# Reading an antibody interface with peptidase M23

The target is peptidase M23 from an unclassified Streptomyces, possibly just one domain of it: MNRLMRHSVTALAAAAFAVGGLAGTAQAAPAAPSGGDPTLTDVYIWATGVNLRQHPTRNSNVLAVRSTYWLDAVCQKRGEYVHDPAVGGNSWWTAVQEFSGSDIAWVNNLYLRGGEKIAGVPDC

The starting binder is an antibody Fv: VH: QVQLVQSGAEVKKPGASVKVSCKASGYTFTGHNLHWVRQAPGQGLEWMGYIVTRYNAVKYNEKFRGKATMTSDTSASTAYMELSSLRSDDTAVYYCARGTQHDNKLDYWGQGTTVTVSS VL: DIVMTQSPSTLSASVGDRVTITCKASQDIEDMLAWYQQKPGKAPKLLISDATSLASGVPSRFSGSGSGTEFTLTISSLQPDDFATYFCQQEYTTSGTFGQGTKLEIK

In silico complex, binder last:
Amino acid sequence: MNRLMRHSVTALAAAAFAVGGLAGTAQAAPAAPSGGDPTLTDVYIWATGVNLRQHPTRNSNVLAVRSTYWLDAVCQKRGEYVHDPAVGGNSWWTAVQEFSGSDIAWVNNLYLRGGEKIAGVPDC
Amino acid sequence: QVQLVQSGAEVKKPGASVKVSCKASGYTFTGHNLHWVRQAPGQGLEWMGYIVTRYNAVKYNEKFRGKATMTSDTSASTAYMELSSLRSDDTAVYYCARGTQHDNKLDYWGQGTTVTVSS
Amino acid sequence: DIVMTQSPSTLSASVGDRVTITCKASQDIEDMLAWYQQKPGKAPKLLISDATSLASGVPSRFSGSGSGTEFTLTISSLQPDDFATYFCQQEYTTSGTFGQGTKLEIK
């Protein structure tokens, strides 16, 4: 099993989340690690237990689970609309990579800082 | 058989540039990221960044942003790293290493390229 | 940044000894740790991935253990070929940090 499939858990919706303050808003992302000429955009998972999936849909294999974690974003596109009662909804998904891991995984933008569509991440 | 073959040793003066190559064989070049790691004399290993070979896109260690420029030529299965404005403390062995698809490890390494910067 | 701290920095041992080298992470990195062996003048060689998984061709006298913040590389019976410098590397973040190294010397 590859590293992205090591943790088979689902994202948890907890009552302690800041409701409606993070997902589906124009809230500015926290500053990614800065650089002069980045070709990959850093994106941040703000939640716990977030599934990284094989395709931009919850109807696909979970490859990894990450919590409060920086990732390298390759591109973003529309996929399955995800609604989470604690945080809102989003149809945008971001393709991501980890250090040393060359495979692509998908995370719904609802669980990334940066609003509905993340500035600085190119379209696929 | 997976191989990474790097260009030969370089001796440079301060202020010059150097471009190190890393030619890959034995696997699908665009299926793996390539990393650059340096080792100054008597020192440990220091990660410099990686290139996503399929997209020619780079993640730099912030320390080396502006010093190193990483590129790849997919038609030649070759990655490059250029070091600019060389200083004596850029003297090191520079390795390329292949990132695995799944396991987050550097499984194959080039032989290293020694870059010596002296007046 | 995640800081990786190895101990000891230098270890003297004899052929046949059992040795352990420790790597500590400044935060929880799950099992996302690799071990590398480097001999003078040579490139590093991957020994262990994911804290415990031996890479292909690595002798069974090498083993890795640990998770979270503390990890151990063990050589059960040293051979002459094992005198080298050993590095851990965290693979939990995109910047992937190496420990400072442990030099294993002949006593």

Numbering runs sequentially along each chain, and binder residues are marked VH or VL. At the outset, CDR-H2 lies against target L40, D42, D72, V74 and Q97, while CDR-H3 meets the target loop around S100–D103. VL reaches target Y69, F99 and the N-terminus. All effects described here are computed from predicted structures, judged at the interface, and none is measured.

Each variant is compared with the template, the best design so far.

## 1. VH H35Y

VH H35, in CDR-H1, has no steady contact with the target. Does H35Y make the antibody bind better?

No, it is predicted to bind worse. The variant cannot be placed reliably on the target, so contacts offer no explanation. The larger tyrosine may simply not fit.

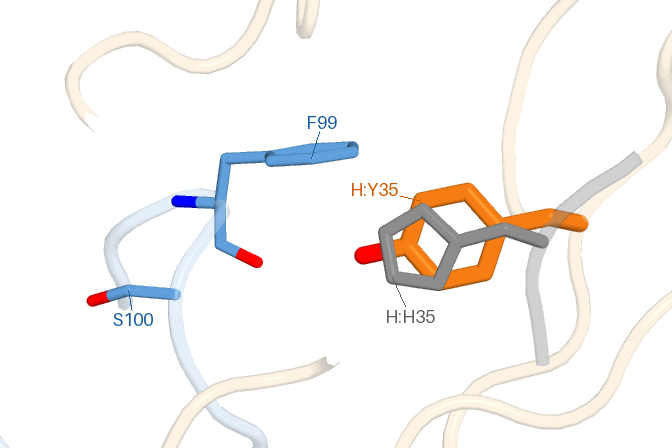
VH H35Y near target F99 and S100, with the old side chain gray, the new one orange and target residues blue. In every panel, a dashed line is a polar contact in that particular model; a bond that most other predictions lack is treated as absent in the text.

## 2. VH H102D

In CDR-H3, VH H102 rests against target N2 and D103, hydrogen-bonds to both, and pairs its backbone with that of target R3. Is H102D bad news for binding?

Yes, predicted binding suffers, and no clear binding arrangement emerges. Aspartate gives up the ring's packing surface and might also be repelled by target D103.

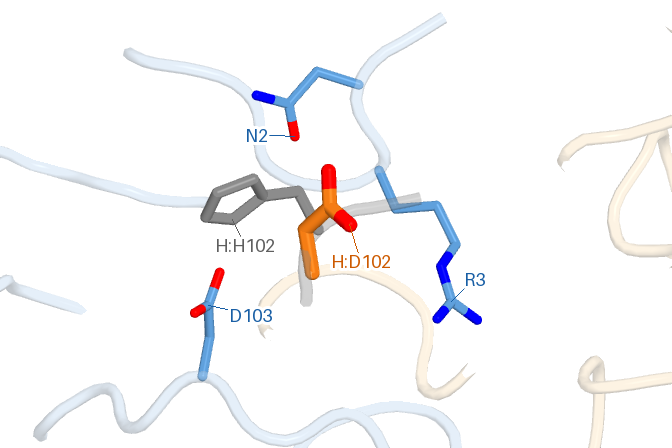
VH H102D with target N2, R3 and D103.

## 3. VH N33L+D103F

VH N33, in CDR-H1, touches target S102 and hydrogen-bonds to it through its backbone. VH D103, in CDR-H3, only grazes target M1 and R3. How does N33L+D103F rate as a modification?

It is most likely harmful, by prediction, and its placement is uncertain. Hydrophobic side chains may suit these polar surroundings poorly, though either mutation could be responsible.

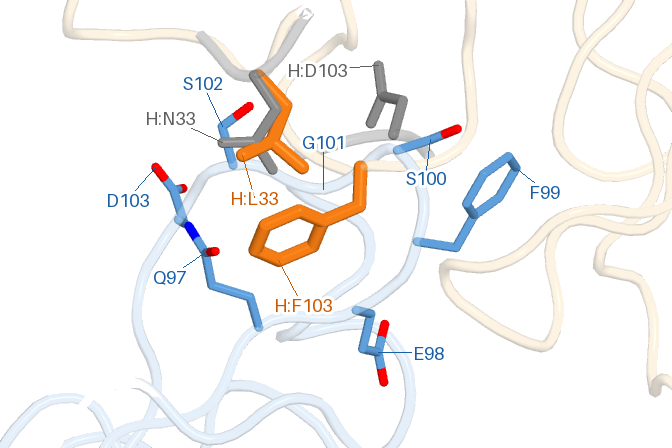
VH N33L+D103F, laid onto the template's pose, beside target Q97–D103.

## 4. VH V58A+N104D

VH V58, in CDR-H2, brushes target T39 and L40, while VH N104, in CDR-H3, leans on target S100. Is V58A+N104D predicted to improve on the template?

No, it is a step backward, with no dependable model of the complex. A new charge beside target S100 could be costly to bury, but its effect cannot be separated from that of trimming the valine.

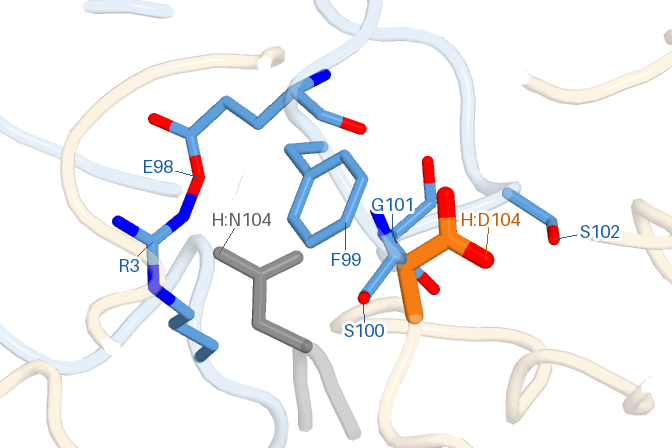
VH N104D, laid onto the template's pose, with target R3 and E98–S102.

## 5. VH Q101S+N104D

In CDR-H3, VH Q101 pairs its backbone with those of target S102 and D103, and VH N104 touches target S100. Does Q101S+N104D strengthen binding?

No, the variant is expected to bind worse, and its position on the target is unresolved. N104D again appears in a weaker design, which casts suspicion on it without isolating it.

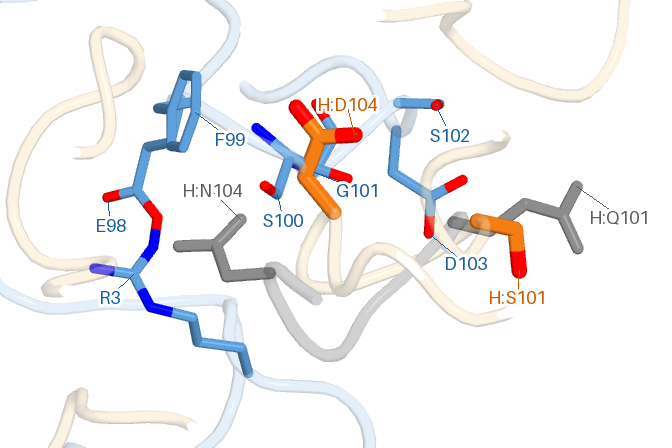
VH Q101S+N104D, laid onto the template's pose, with target R3 and E98–D103.

## 6. VH Q101S

VH Q101 holds target S102 and D103 through backbone atoms, which serine also has. Is Q101S alone bad news?

Yes, computed binding suffers, and there is no trustworthy pose to show why. Glutamine may help shape the loop that presents those atoms. The previous loss therefore need not come from N104D.

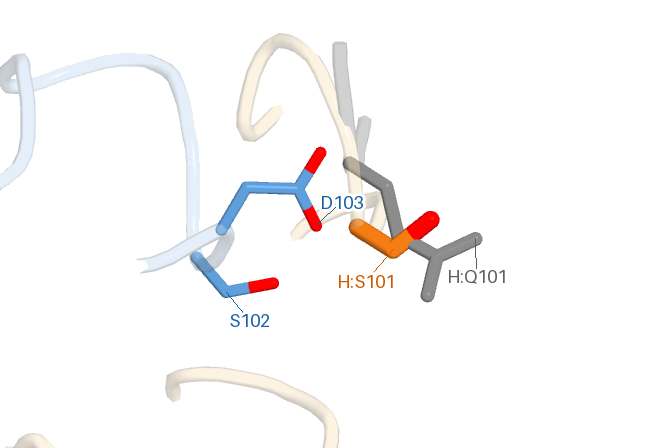
VH Q101S beside target S102 and D103.

## 7. VH V58T+H102Q

VH V58 skims target T39 and L40, and VH H102 engages target N2, R3 and D103. How should we rate V58T+H102Q?

The prediction is that it probably does harm, and the contacts cannot be read with confidence. Glutamine can hydrogen-bond but, like aspartate, lacks a ring. Histidine's shape may thus matter in this template, although V58T could contribute.

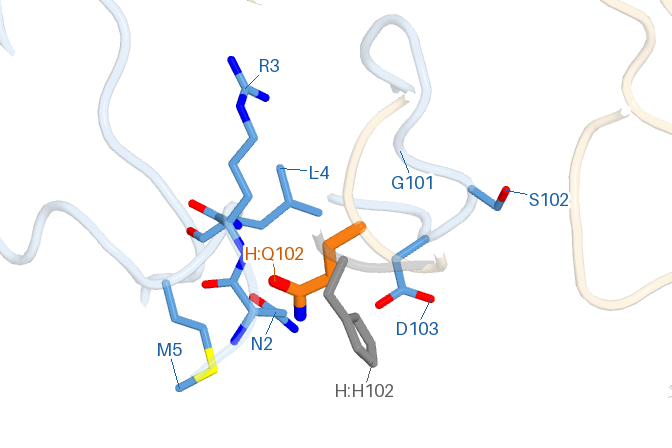
VH H102Q, laid onto the template's pose, with target N2–M5 and G101–D103.

## 8. VH Y55R + VL G96P

VH Y55, in CDR-H2, sits against target V74. VL G96, in CDR-L3, makes no lasting contact. Is VH Y55R + VL G96P a predicted improvement?

No, it falls behind and finds no convincing position on the target. Arginine may be a poor partner for a hydrophobic valine, or proline may distort CDR-L3.

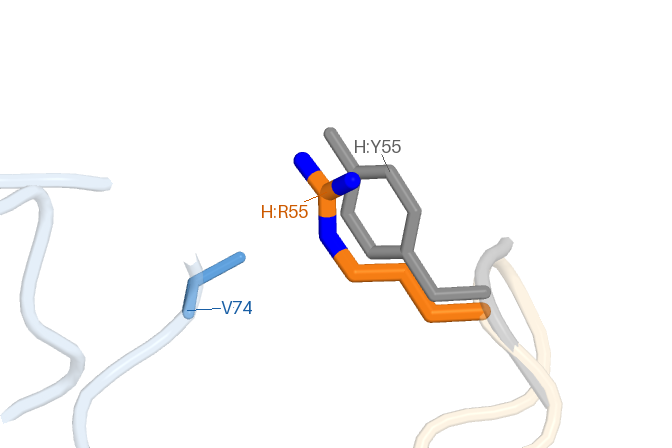
VH Y55R beside target V74.

## 9. VH V52L + VL D50G

VH V52, in CDR-H2, touches target Q97, and VL D50, in CDR-L2, hardly reaches target R6. Does VH V52L + VL D50G make the antibody bind better?

Yes, predicted binding goes up, and both mutations enter the template. VH L52 reaches target L40 as well as Q97, while VL G50 has no stable contact.

The binder shifts. VH H35 now hydrogen-bonds to the backbone of target F99 and VH G31 bonds to target S102, while VH N33 and Q101 lose their bonds to that serine. Leucine's longer reach plausibly improves packing, but the two mutations are not tested apart.

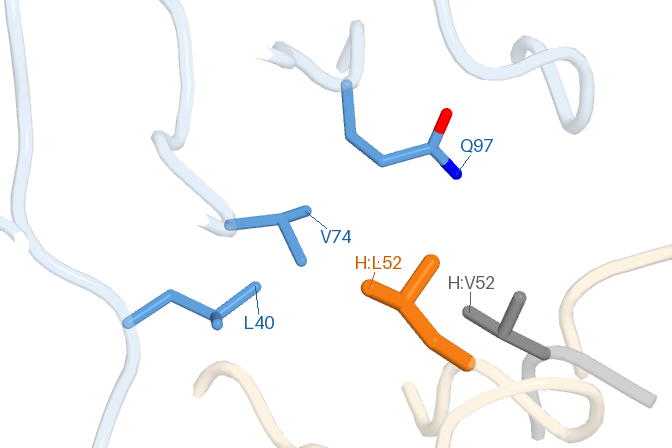
VH V52L with target L40, V74 and Q97.

## 10. VL Y92K

In the new template, VL Y92 of CDR-L3 lies against target Y69 and hydrogen-bonds to the backbone of target T68. Is Y92K bad news?

Yes, modelled binding suffers. Lysine still touches target Y69 but loses the bond to T68. Contacts around target P38–L40 rearrange, and VH H35 releases target F99. A flexible chain probably supports target Y69 less well than an aromatic ring does.

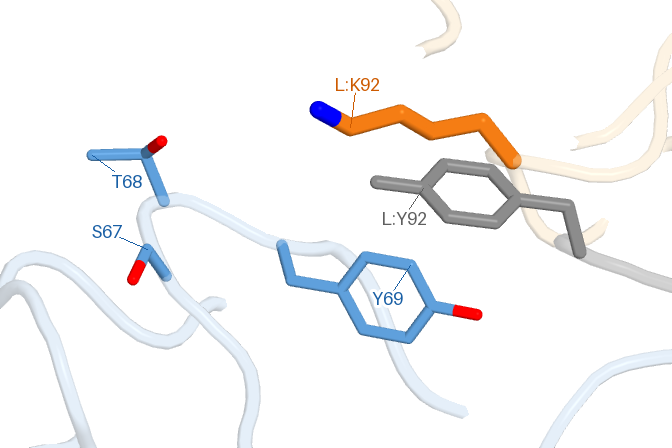
VL Y92K with target S67, T68 and Y69.

## 11. VL Y92G

The template retains VL Y92 and its contacts with target T68 and Y69. How does Y92G rate?

It is predicted to be very harmful, and the complex is no longer well defined. The trend suggests that side-chain packing matters here: lysine preserves some, whereas glycine offers none and may loosen the loop.

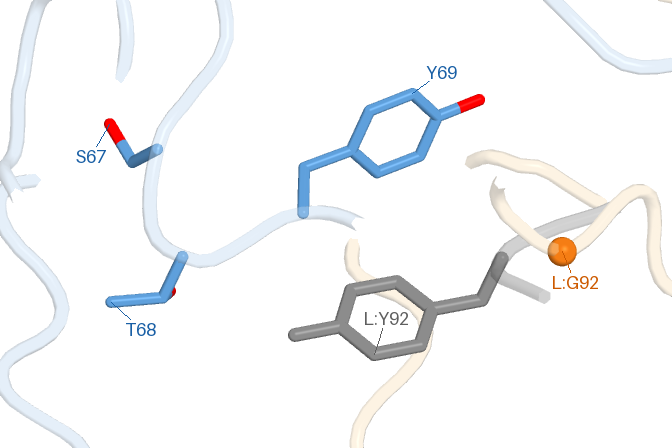
VL Y92G, laid onto the template's pose, with target S67, T68 and Y69.

## 12. VL E91T

VL E91, in CDR-L3, touches target F99, hydrogen-bonds to target S100, and bonds through its backbone to target Y69. Is E91T predicted to improve on the template?

Yes, it is an improvement and is carried forward. Threonine keeps only the contact with target F99, and the binder resettles. VH N33 now lies against target S100 and VH Q101 against target G101, while VH Y50 leaves target F99. A small, uncharged side chain likely suits the phenyl ring better than a carboxylate, even at the cost of hydrogen bonds.

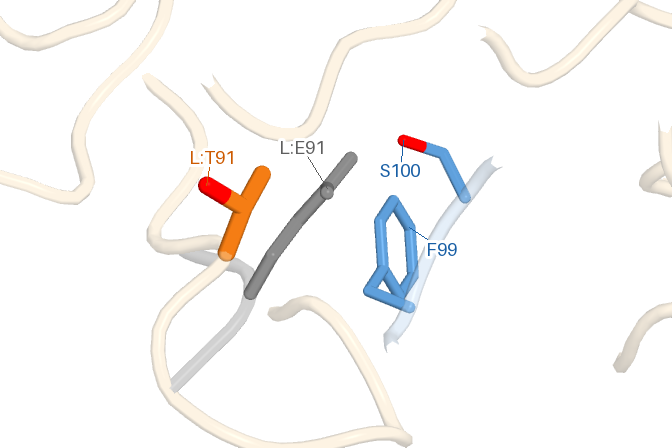
VL E91T beside target F99 and S100.

## 13. VH K105A

VH K105, in CDR-H3, hydrogen-bonds to target S100 through its backbone. Is K105A bad news for binding?

No, it is good news: predicted binding rises, and the mutation joins the template. Alanine keeps the backbone bond. VH T100 gains hydrogen bonds to target S100 and G101, and VH N104 bonds to target E98, though VH Q101 loses contacts with target G101 and D103. Removing the long, charged side chain may let the two loops fit more closely.

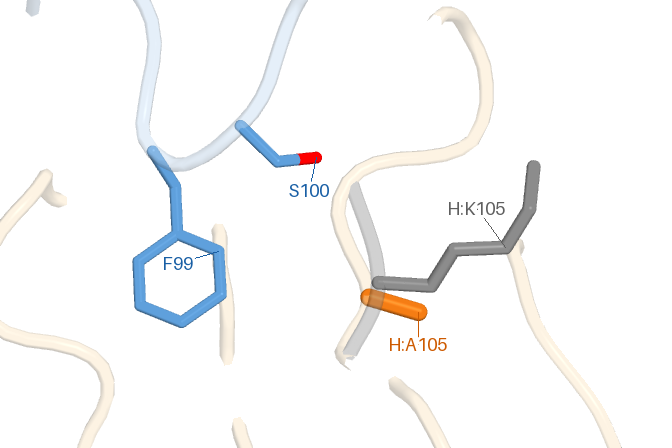
VH K105A with target F99 and S100, the old binder laid onto the new pose.

## 14. VH G31R+Y55V

VH G31, in CDR-H1, now only grazes target G101 and S102, and VH Y55 rests on target I104. How does G31R+Y55V rate?

It is most likely beneficial, by prediction, and becomes the template. Neither new residue touches much: VH R31 brushes target D103, and VH V55 brushes target V74. However, VH R54 takes over the contact with target I104, and VL M32 meets target R66. The smaller valine may make room, or VH R31 may be attracted to the acidic target D103. The credit cannot be divided.

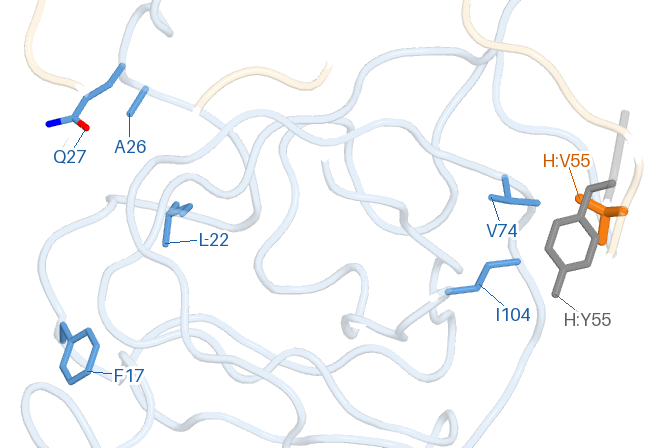
VH Y55V with target residues including V74 and I104.

## 15. VH G99N

VH G99, at the start of CDR-H3, makes only glancing contact with target S100. Is G99N predicted to be an improvement?

No, it is a large step backward. Asparagine scarcely reaches target G101, and the binder moves. VH N33 and H35 both lose their hydrogen bonds to the backbone of target F99, with VH N33 bonding to target G101 instead. Glycine probably leaves space that the target loop needs.

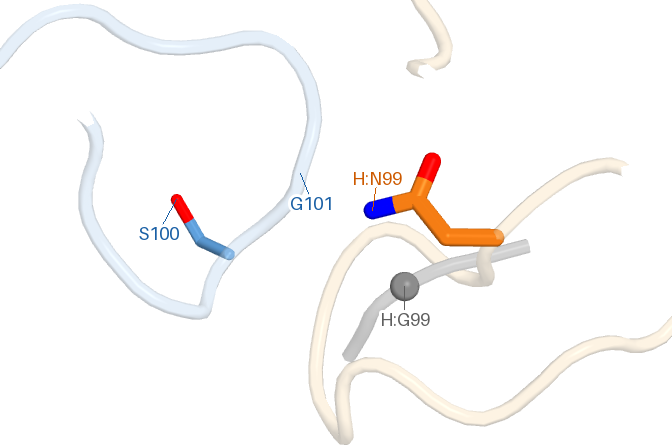
VH G99N beside target S100 and G101.

## What this target wants from a binder

The best design is variant 14, which is predicted to bind far better than the start. It carries VH G31R+V52L+Y55V+K105A and VL D50G+E91T.

Its sequence is: VH: QVQLVQSGAEVKKPGASVKVSCKASGYTFTRHNLHWVRQAPGQGLEWMGYILTRVNAVKYNEKFRGKATMTSDTSASTAYMELSSLRSDDTAVYYCARGTQHDNALDYWGQGTTVTVSS VL: DIVMTQSPSTLSASVGDRVTITCKASQDIEDMLAWYQQKPGKAPKLLISGATSLASGVPSRFSGSGSGTEFTLTISSLQPDDFATYFCQQTYTTSGTFGQGTKLEIK

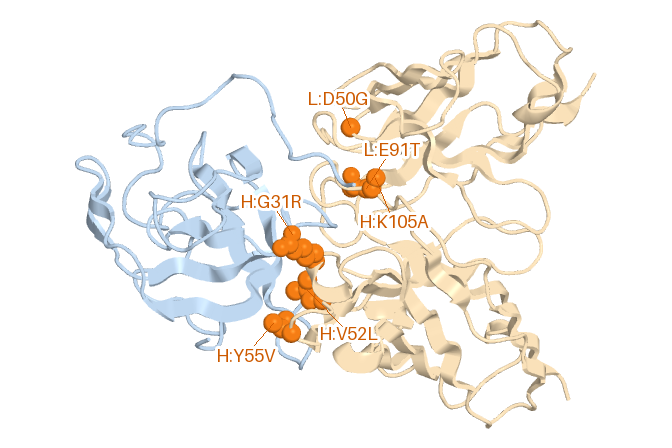
The whole final complex, with the target pale blue, the binder pale orange and side chains that differ from the start as orange spheres.

The predictions favor a close, largely uncharged pocket for target F99, lined by VH H35, W47, N104 and L106 and VL Q89, T91 and T94. Hydrogen bonds from VH N33, H35, T100, Q101, N104 and A105 hold the surrounding target loop, often through backbone atoms. Small residues are preferred nearby: glycine at VH 99, alanine at VH 105 and threonine at VL 91.

On the neighboring surface, the favored design uses aromatic and hydrophobic side chains. VH Y50 meets target L40 and Q97, VH L52 meets target Q97 and I104, and VL Y92 meets target Y69. Positive charges sit where they have partners, with VH K59 forming salt bridges to target D42 and D72, and VH R54 to target D103.

Above all, the predictions argue against filling VH 99 with asparagine or stripping the side chain from VL 92. They also disfavor lysine at VL 92 and, at least in the starting design, tyrosine at VH 35, serine at VH 101 and aspartate at VH 102.